A nanobody against a wheat BTB domain-containing protein

A phenylalanine on a helix of the target, a BTB domain-containing protein from wheat, supplies the only aromatic ring in this binding site. Around it lies a mostly helical surface of leucines and isoleucines, bordered by lysines, glutamates and serines.

The target sequence is: MAEPDTMDHRVRMDDIHAHVFRSVLDFIYTDELPEHLGNTTTMAWGMLAVADRFGLERMKAMCENILCEHVTAKNVVGTLKLADRHLCQGLKDFCMEHISQPHVLKEVVETKGFKDLKTTCPSLLEEIIIKISKLSSSDG

The starting nanobody is: EVQLQASGGGLVQAGGSLRLSCAASRSVSSMYLLGWYRQAPGKQRELVASILSPDFTYYPDSVKGRFAISRDNAENTVYLQMNSLKPEDTAVYYCNTLDSSLRAFWGQGTQVTVSS

Modelled complex:
Amino acid sequence: MAEPDTMDHRVRMDDIHAHVFRSVLDFIYTDELPEHLGNTTTMAWGMLAVADRFGLERMKAMCENILCEHVTAKNVVGTLKLADRHLCQGLKDFCMEHISQPHVLKEVVETKGFKDLKTTCPSLLEEIIIKISKLSSSDG
Amino acid sequence: EVQLQASGGGLVQAGGSLRLSCAASRSVSSMYLLGWYRQAPGKQRELVASILSPDFTYYPDSVKGRFAISRDNAENTVYLQMNSLKPEDTAVYYCNTLDSSLRAFWGQGTQVTVSS
């Protein structure tokens, strides 16, 4: 009888979900986020979603700030979709501004998240195209 | 620097079709955004079609299903096919591009007039 080697993935996913729930519970009792929150985007995404669901507006705002600090070309589309879903307008605007930078846009259009937008969230794809188009129509 | 030459405008009856062309002095395949805008007298310039590289297209609801943007990389030309034209489509039409540094280049406009 041997321990299954394939449990690593399930343990990691369960561990992430448990970390999110523990961090939310800690916030409810202490009104503070952990010092090392956001070492991964997945954790901050999870906490934002839970904070929105339970009406924890201060935690939601703190998660938005952390996500702004850690936005990258690789995660910005996922973060944008989350911000749109949870009505985080400040985070959404930040993601849109980040995507509008030339070096970021070049990388973003090659990501799977961006390529999938036409099917997963076509309205956000349209917003991105409109945002980029406004750069072309701005006059001094 | 990119120079753009828009052409193909004219007078057309309502329900008709028109194809606008925009010839570019440099490769359109290297541009991040290719777009068509229009401006009627007394109104703000509005986007009517765009391609974000590589092939993500956008149309506002006012023209969706009637207008189609396309490009011919071999001819360095951007097209706007306009079908089922209405009098409210009457405007000066402009093409533009954004290069990879997001610098904007505009063509001269071409007049489209749709009569009833």
């Amino acid at each position: 009888m041997a321990e299954p080697d394939t449990m690593d993935h399930r343990v990691r996913m369960d561990d992430i979900h448990a970390h999110v729930f523990r961090s939310v519970l800690d916030f409810i009792y202490t009104d503070e986020l952990p010092e090392h929150l956001g070492n991964t985007t997945t954790m901050a995404w999870g906490m934002l979603a839970v904070a929105d669901r339970f009406g924890l507006e201060r935690m939601k705002a703190m998660c938005e700030n952390i996500l702004c600090e850690h936005v990258t070309a690789k995660n910005v589309v996922g973060t944008l979709k989350l911000a749109d879903r949870h009505l985080c307008q400040g985070l959404k605007d930040f993601c849109m501004e980040h995507i509008s930078q030339p070096h970021v846009l070049k990388e973003v259009v090659e990501t799977k998240g961006f390529k999938d937008l036409k099917t997963t969230c076509p309205s956000l794809l349209e917003e991105i195209i409109i945002k980029i188009s406004k750069l072309s129509s701005s006059d001094g | 620097e990119v120079q753009l030459q828009a052409s193909g405008g004219g007078l057309v009856q309502a329900g008709g079709s028109l194809r606008l062309s925009c010839a570019a002095s440099r490769s359109v395949s290297s541009m991040y955004l290719l777009g068509w805008y229009r401006q009627a007298p007394g109104k703000q310039r509005e986007l009517v079609a765009s391609i974000l590289s590589p092939d993500f297209t956008y149309y506002p609801d006012s023209v969706k299903g009637r207008f189609a943007i396309s490009r011919d990389n071999a001819e360095n030309t951007v097209y706007l096919q306009m079908n089922s034209l209405k009098p409210e489509d009457t405007a000066v039409y402009y093409c533009n591009t954004l290069d990879s540094s997001l610098r904007a280049f505009w063509g001269q406009g071409t007049q489209v007039t749709v009569s009833s």

Structures and effects on binding all come from computer prediction, and none is measured. Residues are numbered sequentially along each chain, without an antibody numbering scheme. Each trial substitutes residues in the working design, the best nanobody so far, and is compared with it.

The first trial is F56Y/S101H. In CDR2, F56 rests against the target's F114, K115 and L125, while S101 in CDR3 only grazes the target's P102. The pair probably improves binding, according to the prediction, and is carried forward. Y56 keeps F114 and L125 but leaves K115, H101 still only grazes P102, and framework L47 gains contact with the target's S133. Neither substitution can be credited alone.

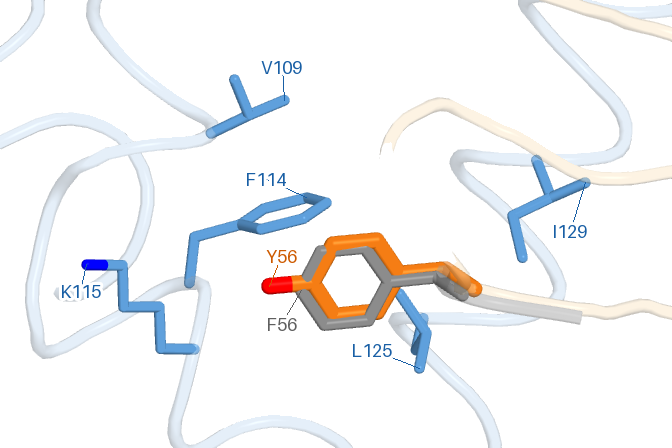
F56Y beside the target's F114, K115 and L125, with the old side chain gray, the new one orange and target residues blue. Each close-up shows one of several predicted models, with close polar atoms joined by dashes; some don't hold up in repeat predictions, and the text doesn't count them.

Next is Y56A/T57W in CDR2, where Y56 touches the target's F114 and L125, and T57 brushes its I129. Put simply, the modelled binder sticks about as tightly as before, so the working design stays. A56 retains both partners and W57 reaches the target's K118, while the binder's L47 loses S133 and its L52 loses I129. The added tryptophan may offset the missing tyrosine ring.

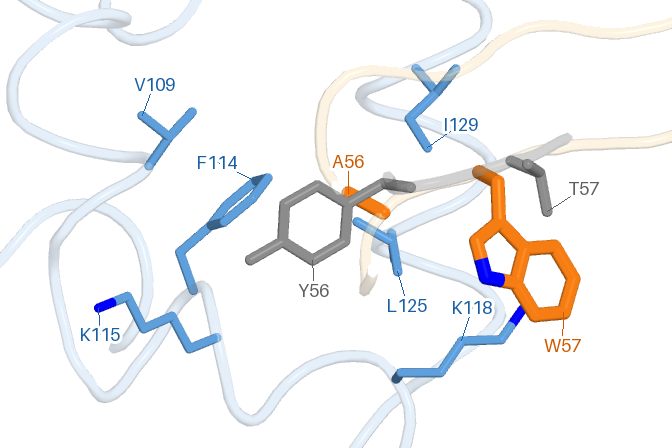
Y56A/T57W near the target's F114, K118, L125 and I129.

S53H changes a CDR2 serine that lies just within reach of the target's V109. It is predicted to be an improvement and joins the working design. H53 is still marginal to V109, but the binder's L102 now meets the target's L105. The benefit may be indirect, through a small shift in how the nanobody sits.

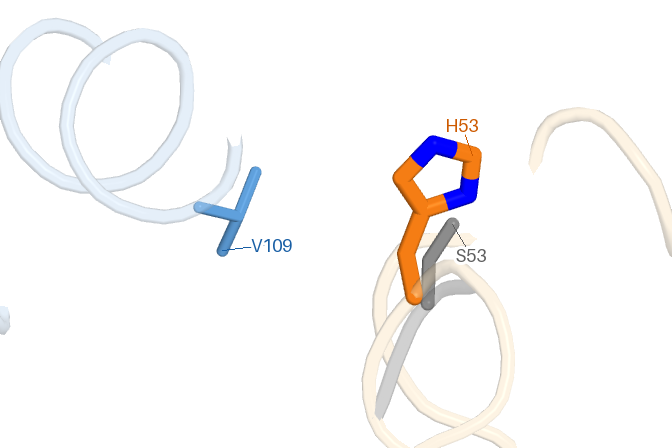
S53H next to the target's V109.

Y32M replaces a CDR1 tyrosine lying against the target's L105 and K106. Due to Y32M, the computed interaction is reinforced, and the substitution is kept. M32 holds both partners, and the binder's L52 gains contact with the target's F114, although framework Y37 loses its hydrogen bond to the target's S136. Flexible methionine may fit the leucine and the lysine's hydrocarbon stem better than a rigid ring does.

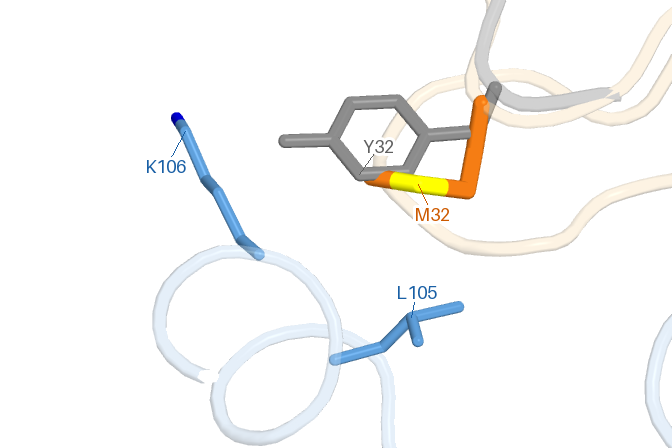
Y32M with the target's L105 and K106.

Y58R/L102I alters two separate patches. Y58 in CDR2 covers the target's E126, I129 and I130, and L102 in CDR3 sits among its P102, L105 and L135. The pair is predicted to strongly disfavor complex formation and is dropped. No reliable binding arrangement emerges, so new contacts cannot be read. Either the lost ring or the altered branching could be responsible.

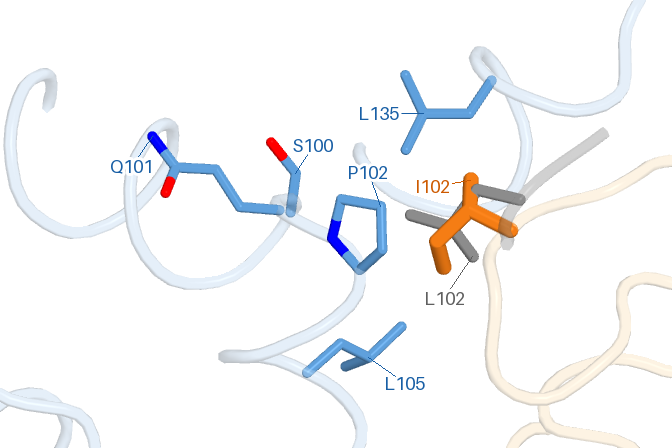
L102I near the target's P102, L105 and L135.

N96M replaces an asparagine at the base of CDR3 that hydrogen-bonds to the target's S136. With N96M, the modelled complex seems just as tightly bound, and N96 stays. Methionine makes a nonpolar contact with S136, while the binder's L98 loses touch with that serine. The hydrogen bond appears replaceable.

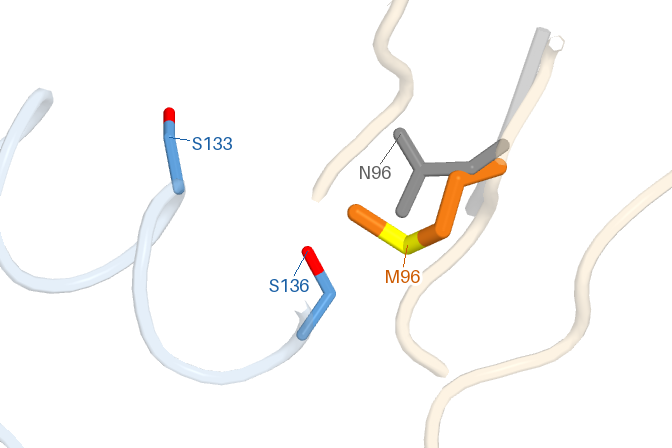
N96M beside the target's S133 and S136.

S50T/L52I puts two beta-branched residues into CDR2. S50 skims the target's I129 and S133, and L52 nestles against its F114 and I129. The prediction is that the pair greatly impairs binding, so it is set aside. T50 now presses on I129, I52 keeps leucine's partners, and Y56 regains the target's K115. However, Y58 loses I130, and framework K64 loses its salt bridge to the target's E126. Bulk near the backbone may displace this edge of the nanobody, though the trial cannot say which substitution is responsible.

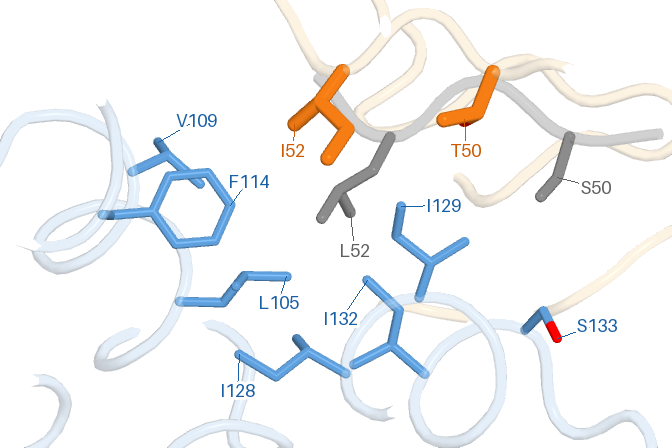
S50T/L52I near the target's F114, I129 and S133.

M32I revisits the methionine that spans the target's L105 and K106. Put simply, the binder is expected to stick less tightly, and M32 is retained. I32 reaches only L105, and the binder's L102 loses its own contact with L105. Isoleucine is hydrophobic too, but it is probably too short and branched to cover both target residues.

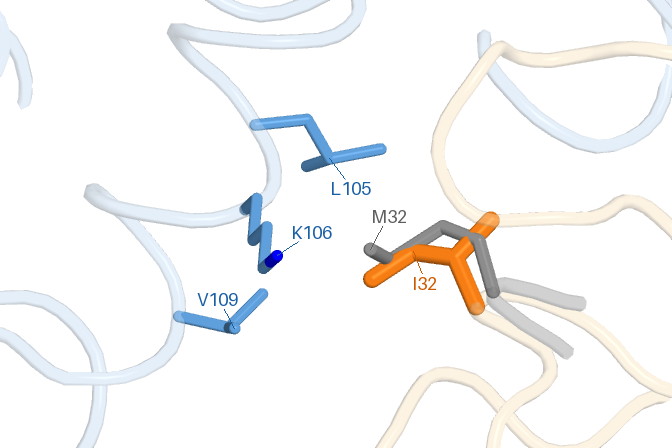
M32I with the target's L105, K106 and V109.

L52Q places an amide where leucine meets the target's F114 and I129. In the prediction it is a major setback, and it is discarded. The complex no longer has a dependable modelled arrangement. A likely reason is that glutamine gives up hydrogen bonds to water and finds no replacements among these nonpolar side chains.

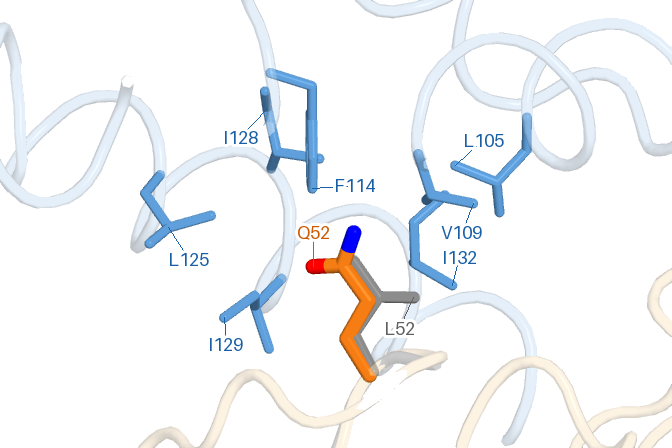
L52Q, overlaid on the working design's pose, near the target's F114 and I129.

R103S shortens a CDR3 arginine that has no consistent partner on the target. The computed interaction is essentially undisturbed, and R103 remains. Serine finds no lasting partner either, suggesting that this positive charge contributes little.

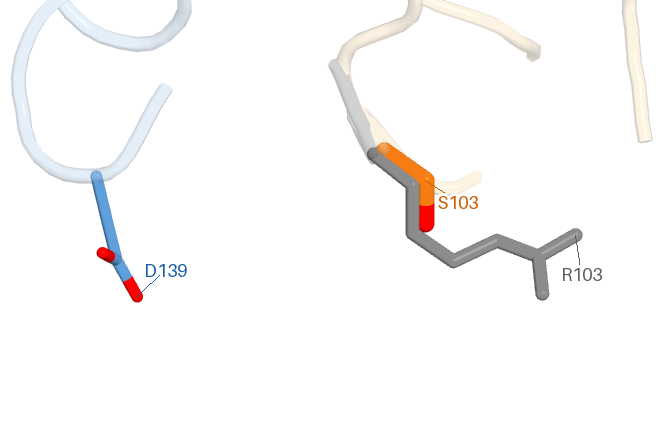
R103S with the target's D139.

Y56F removes the hydroxyl from the ring touching the target's F114 and L125. It is predicted to leave complex formation largely unaffected, so Y56 stays. F56 keeps both contacts and adds K115. The hydroxyl thus seems dispensable here, which hints that S101H mattered in the first trial, although the surrounding design has since changed.

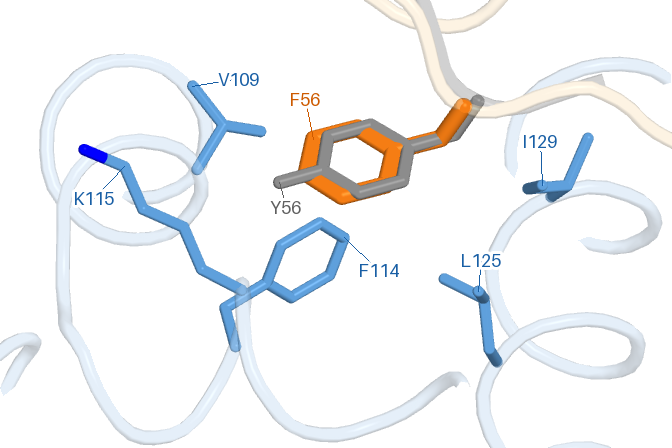
Y56F beside the target's F114, K115 and L125.

L102A trims the leucine lying among the target's P102, L105 and L135. With L102A, the modelled complex seems more loosely bound, and leucine is kept. Alanine reaches only P102. The binder's L98 also loses I132, Y37 gains S137, and framework W106 trades S136 for S137. Leucine probably fills a hydrophobic space that a methyl group leaves open.

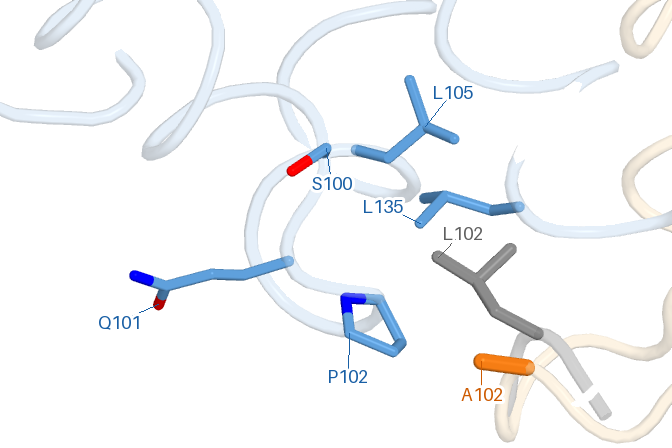
L102A near the target's P102, L105 and L135.

Y58G removes the side chain covering the target's E126, I129 and I130. It probably impairs binding, by the prediction, and is not adopted. Glycine makes only glancing contact with E126 and I129. The binder's L47 and Y56 pick up I130 and I129 respectively, and Y37 regains its hydrogen bond to S136, but CDR3 loses contacts with I132, L135 and S136. The broad ring seems both to cover the isoleucines and to steady the whole nanobody.

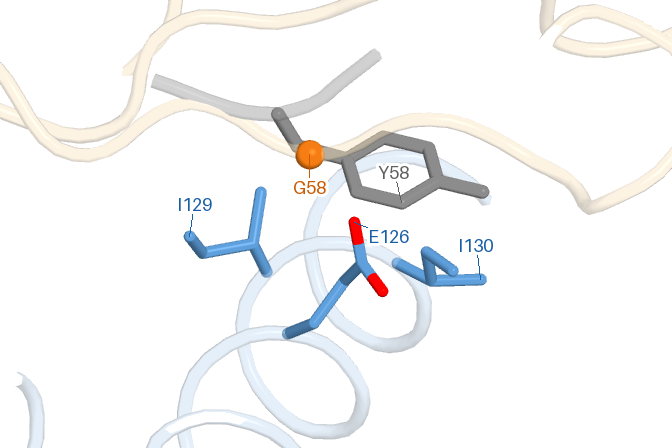
Y58G with the target's E126, I129 and I130.

Y56L puts an aliphatic side chain in place of the ring against the target's F114 and L125. Put simply, the binder is predicted to stick far less tightly, so tyrosine remains. L56 touches the same two residues, and the contacts do not explain the drop. Leucine's forked shape may fit poorly where a flat ring sits well. A ring is not strictly required, since alanine is tolerated when paired with W57.

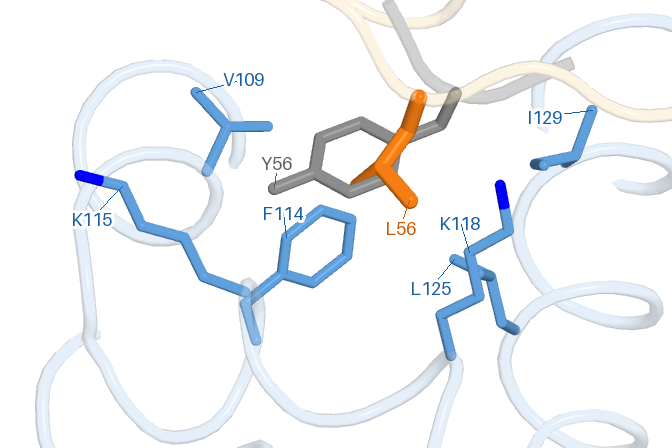
Y56L beside the target's F114 and L125.

L52F enlarges the residue that meets the target's F114 and I129. It is computed to be a large setback and is left out. F52 keeps those partners and adds L105, V109 and I132, and W106 gains S137, but the binder's M32 loses K106 and its L102 loses L135. The ring may wedge the neighboring loops away from the target, so touching more residues need not mean fitting better.

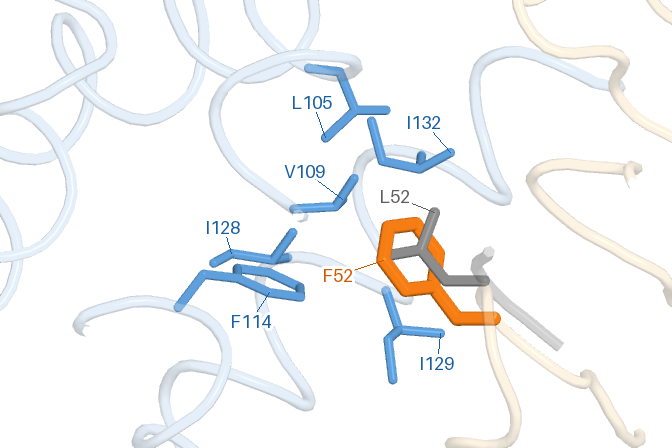
L52F among the target's L105, V109, F114, I129 and I132.

Y58K/L98M changes the tyrosine over the target's E126, I129 and I130, along with a CDR3 leucine against its I132, L135 and S136. Due to this pair, the predicted interaction is severely undermined, and the working design stands. No trustworthy arrangement is found. As with arginine earlier, a positive charge near E126 does not rescue the variant, but both trials carry a second substitution that could be responsible.

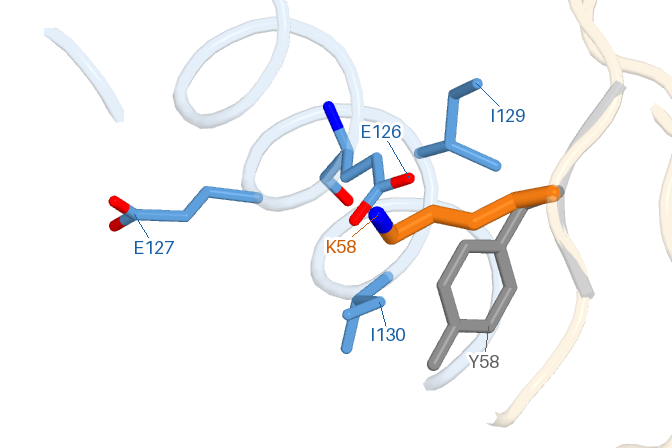
Y58K, overlaid on the working design's pose, near the target's E126, I129 and I130.

N96S shortens the asparagine that hydrogen-bonds to the target's S136. It is expected to leave complex formation much as it was, and N96 is retained. Serine makes a hydrogen bond to the same partner, while the binder's L102 loses L135. Together with the methionine result, this suggests a permissive position.

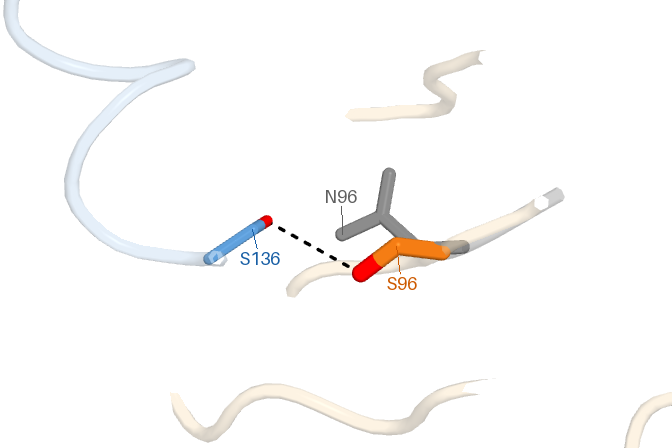
N96S beside the target's S136.

The best design overall carries Y32M/S53H/F56Y/S101H. It is predicted to bind far better than the starting nanobody, and its interface is modelled with confidence.

Its sequence is: EVQLQASGGGLVQAGGSLRLSCAASRSVSSMMLLGWYRQAPGKQRELVASILHPDYTYYPDSVKGRFAISRDNAENTVYLQMNSLKPEDTAVYYCNTLDSHLRAFWGQGTQVTVSS

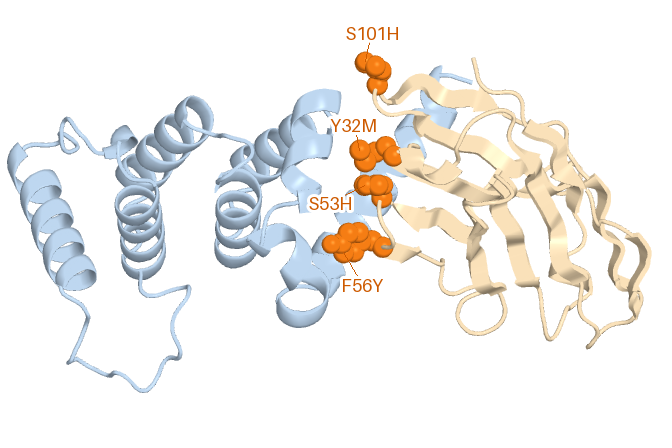
The final complex, with the target pale blue, the binder pale orange and side chains that differ from the start as orange spheres.

Against this target, the predictions favor hydrophobic side chains of closely matched shape. Binder position 52 wants leucine against the target's F114 and I129. Position 56 takes tyrosine or phenylalanine against F114 and L125, and position 58 favors tyrosine over E126, I129 and I130. Methionine at 32 spans L105 and K106, while leucine at 102 fills the space by P102, L105 and L135. Histidine is favored at 53, despite little direct contact, whereas 96 and 103 tolerate change. The binder's K64 salt bridge to E126 and its Y37 hydrogen bond to the S133 backbone persist in the best design, though neither is tested directly.

The predictions argue against glutamine or phenylalanine at 52, leucine at 56, isoleucine at 32, and cutting back the side chains at 58 or 102. They also disfavor S50T/L52I, Y58R/L102I and Y58K/L98M as pairs, leaving open the part each substitution plays.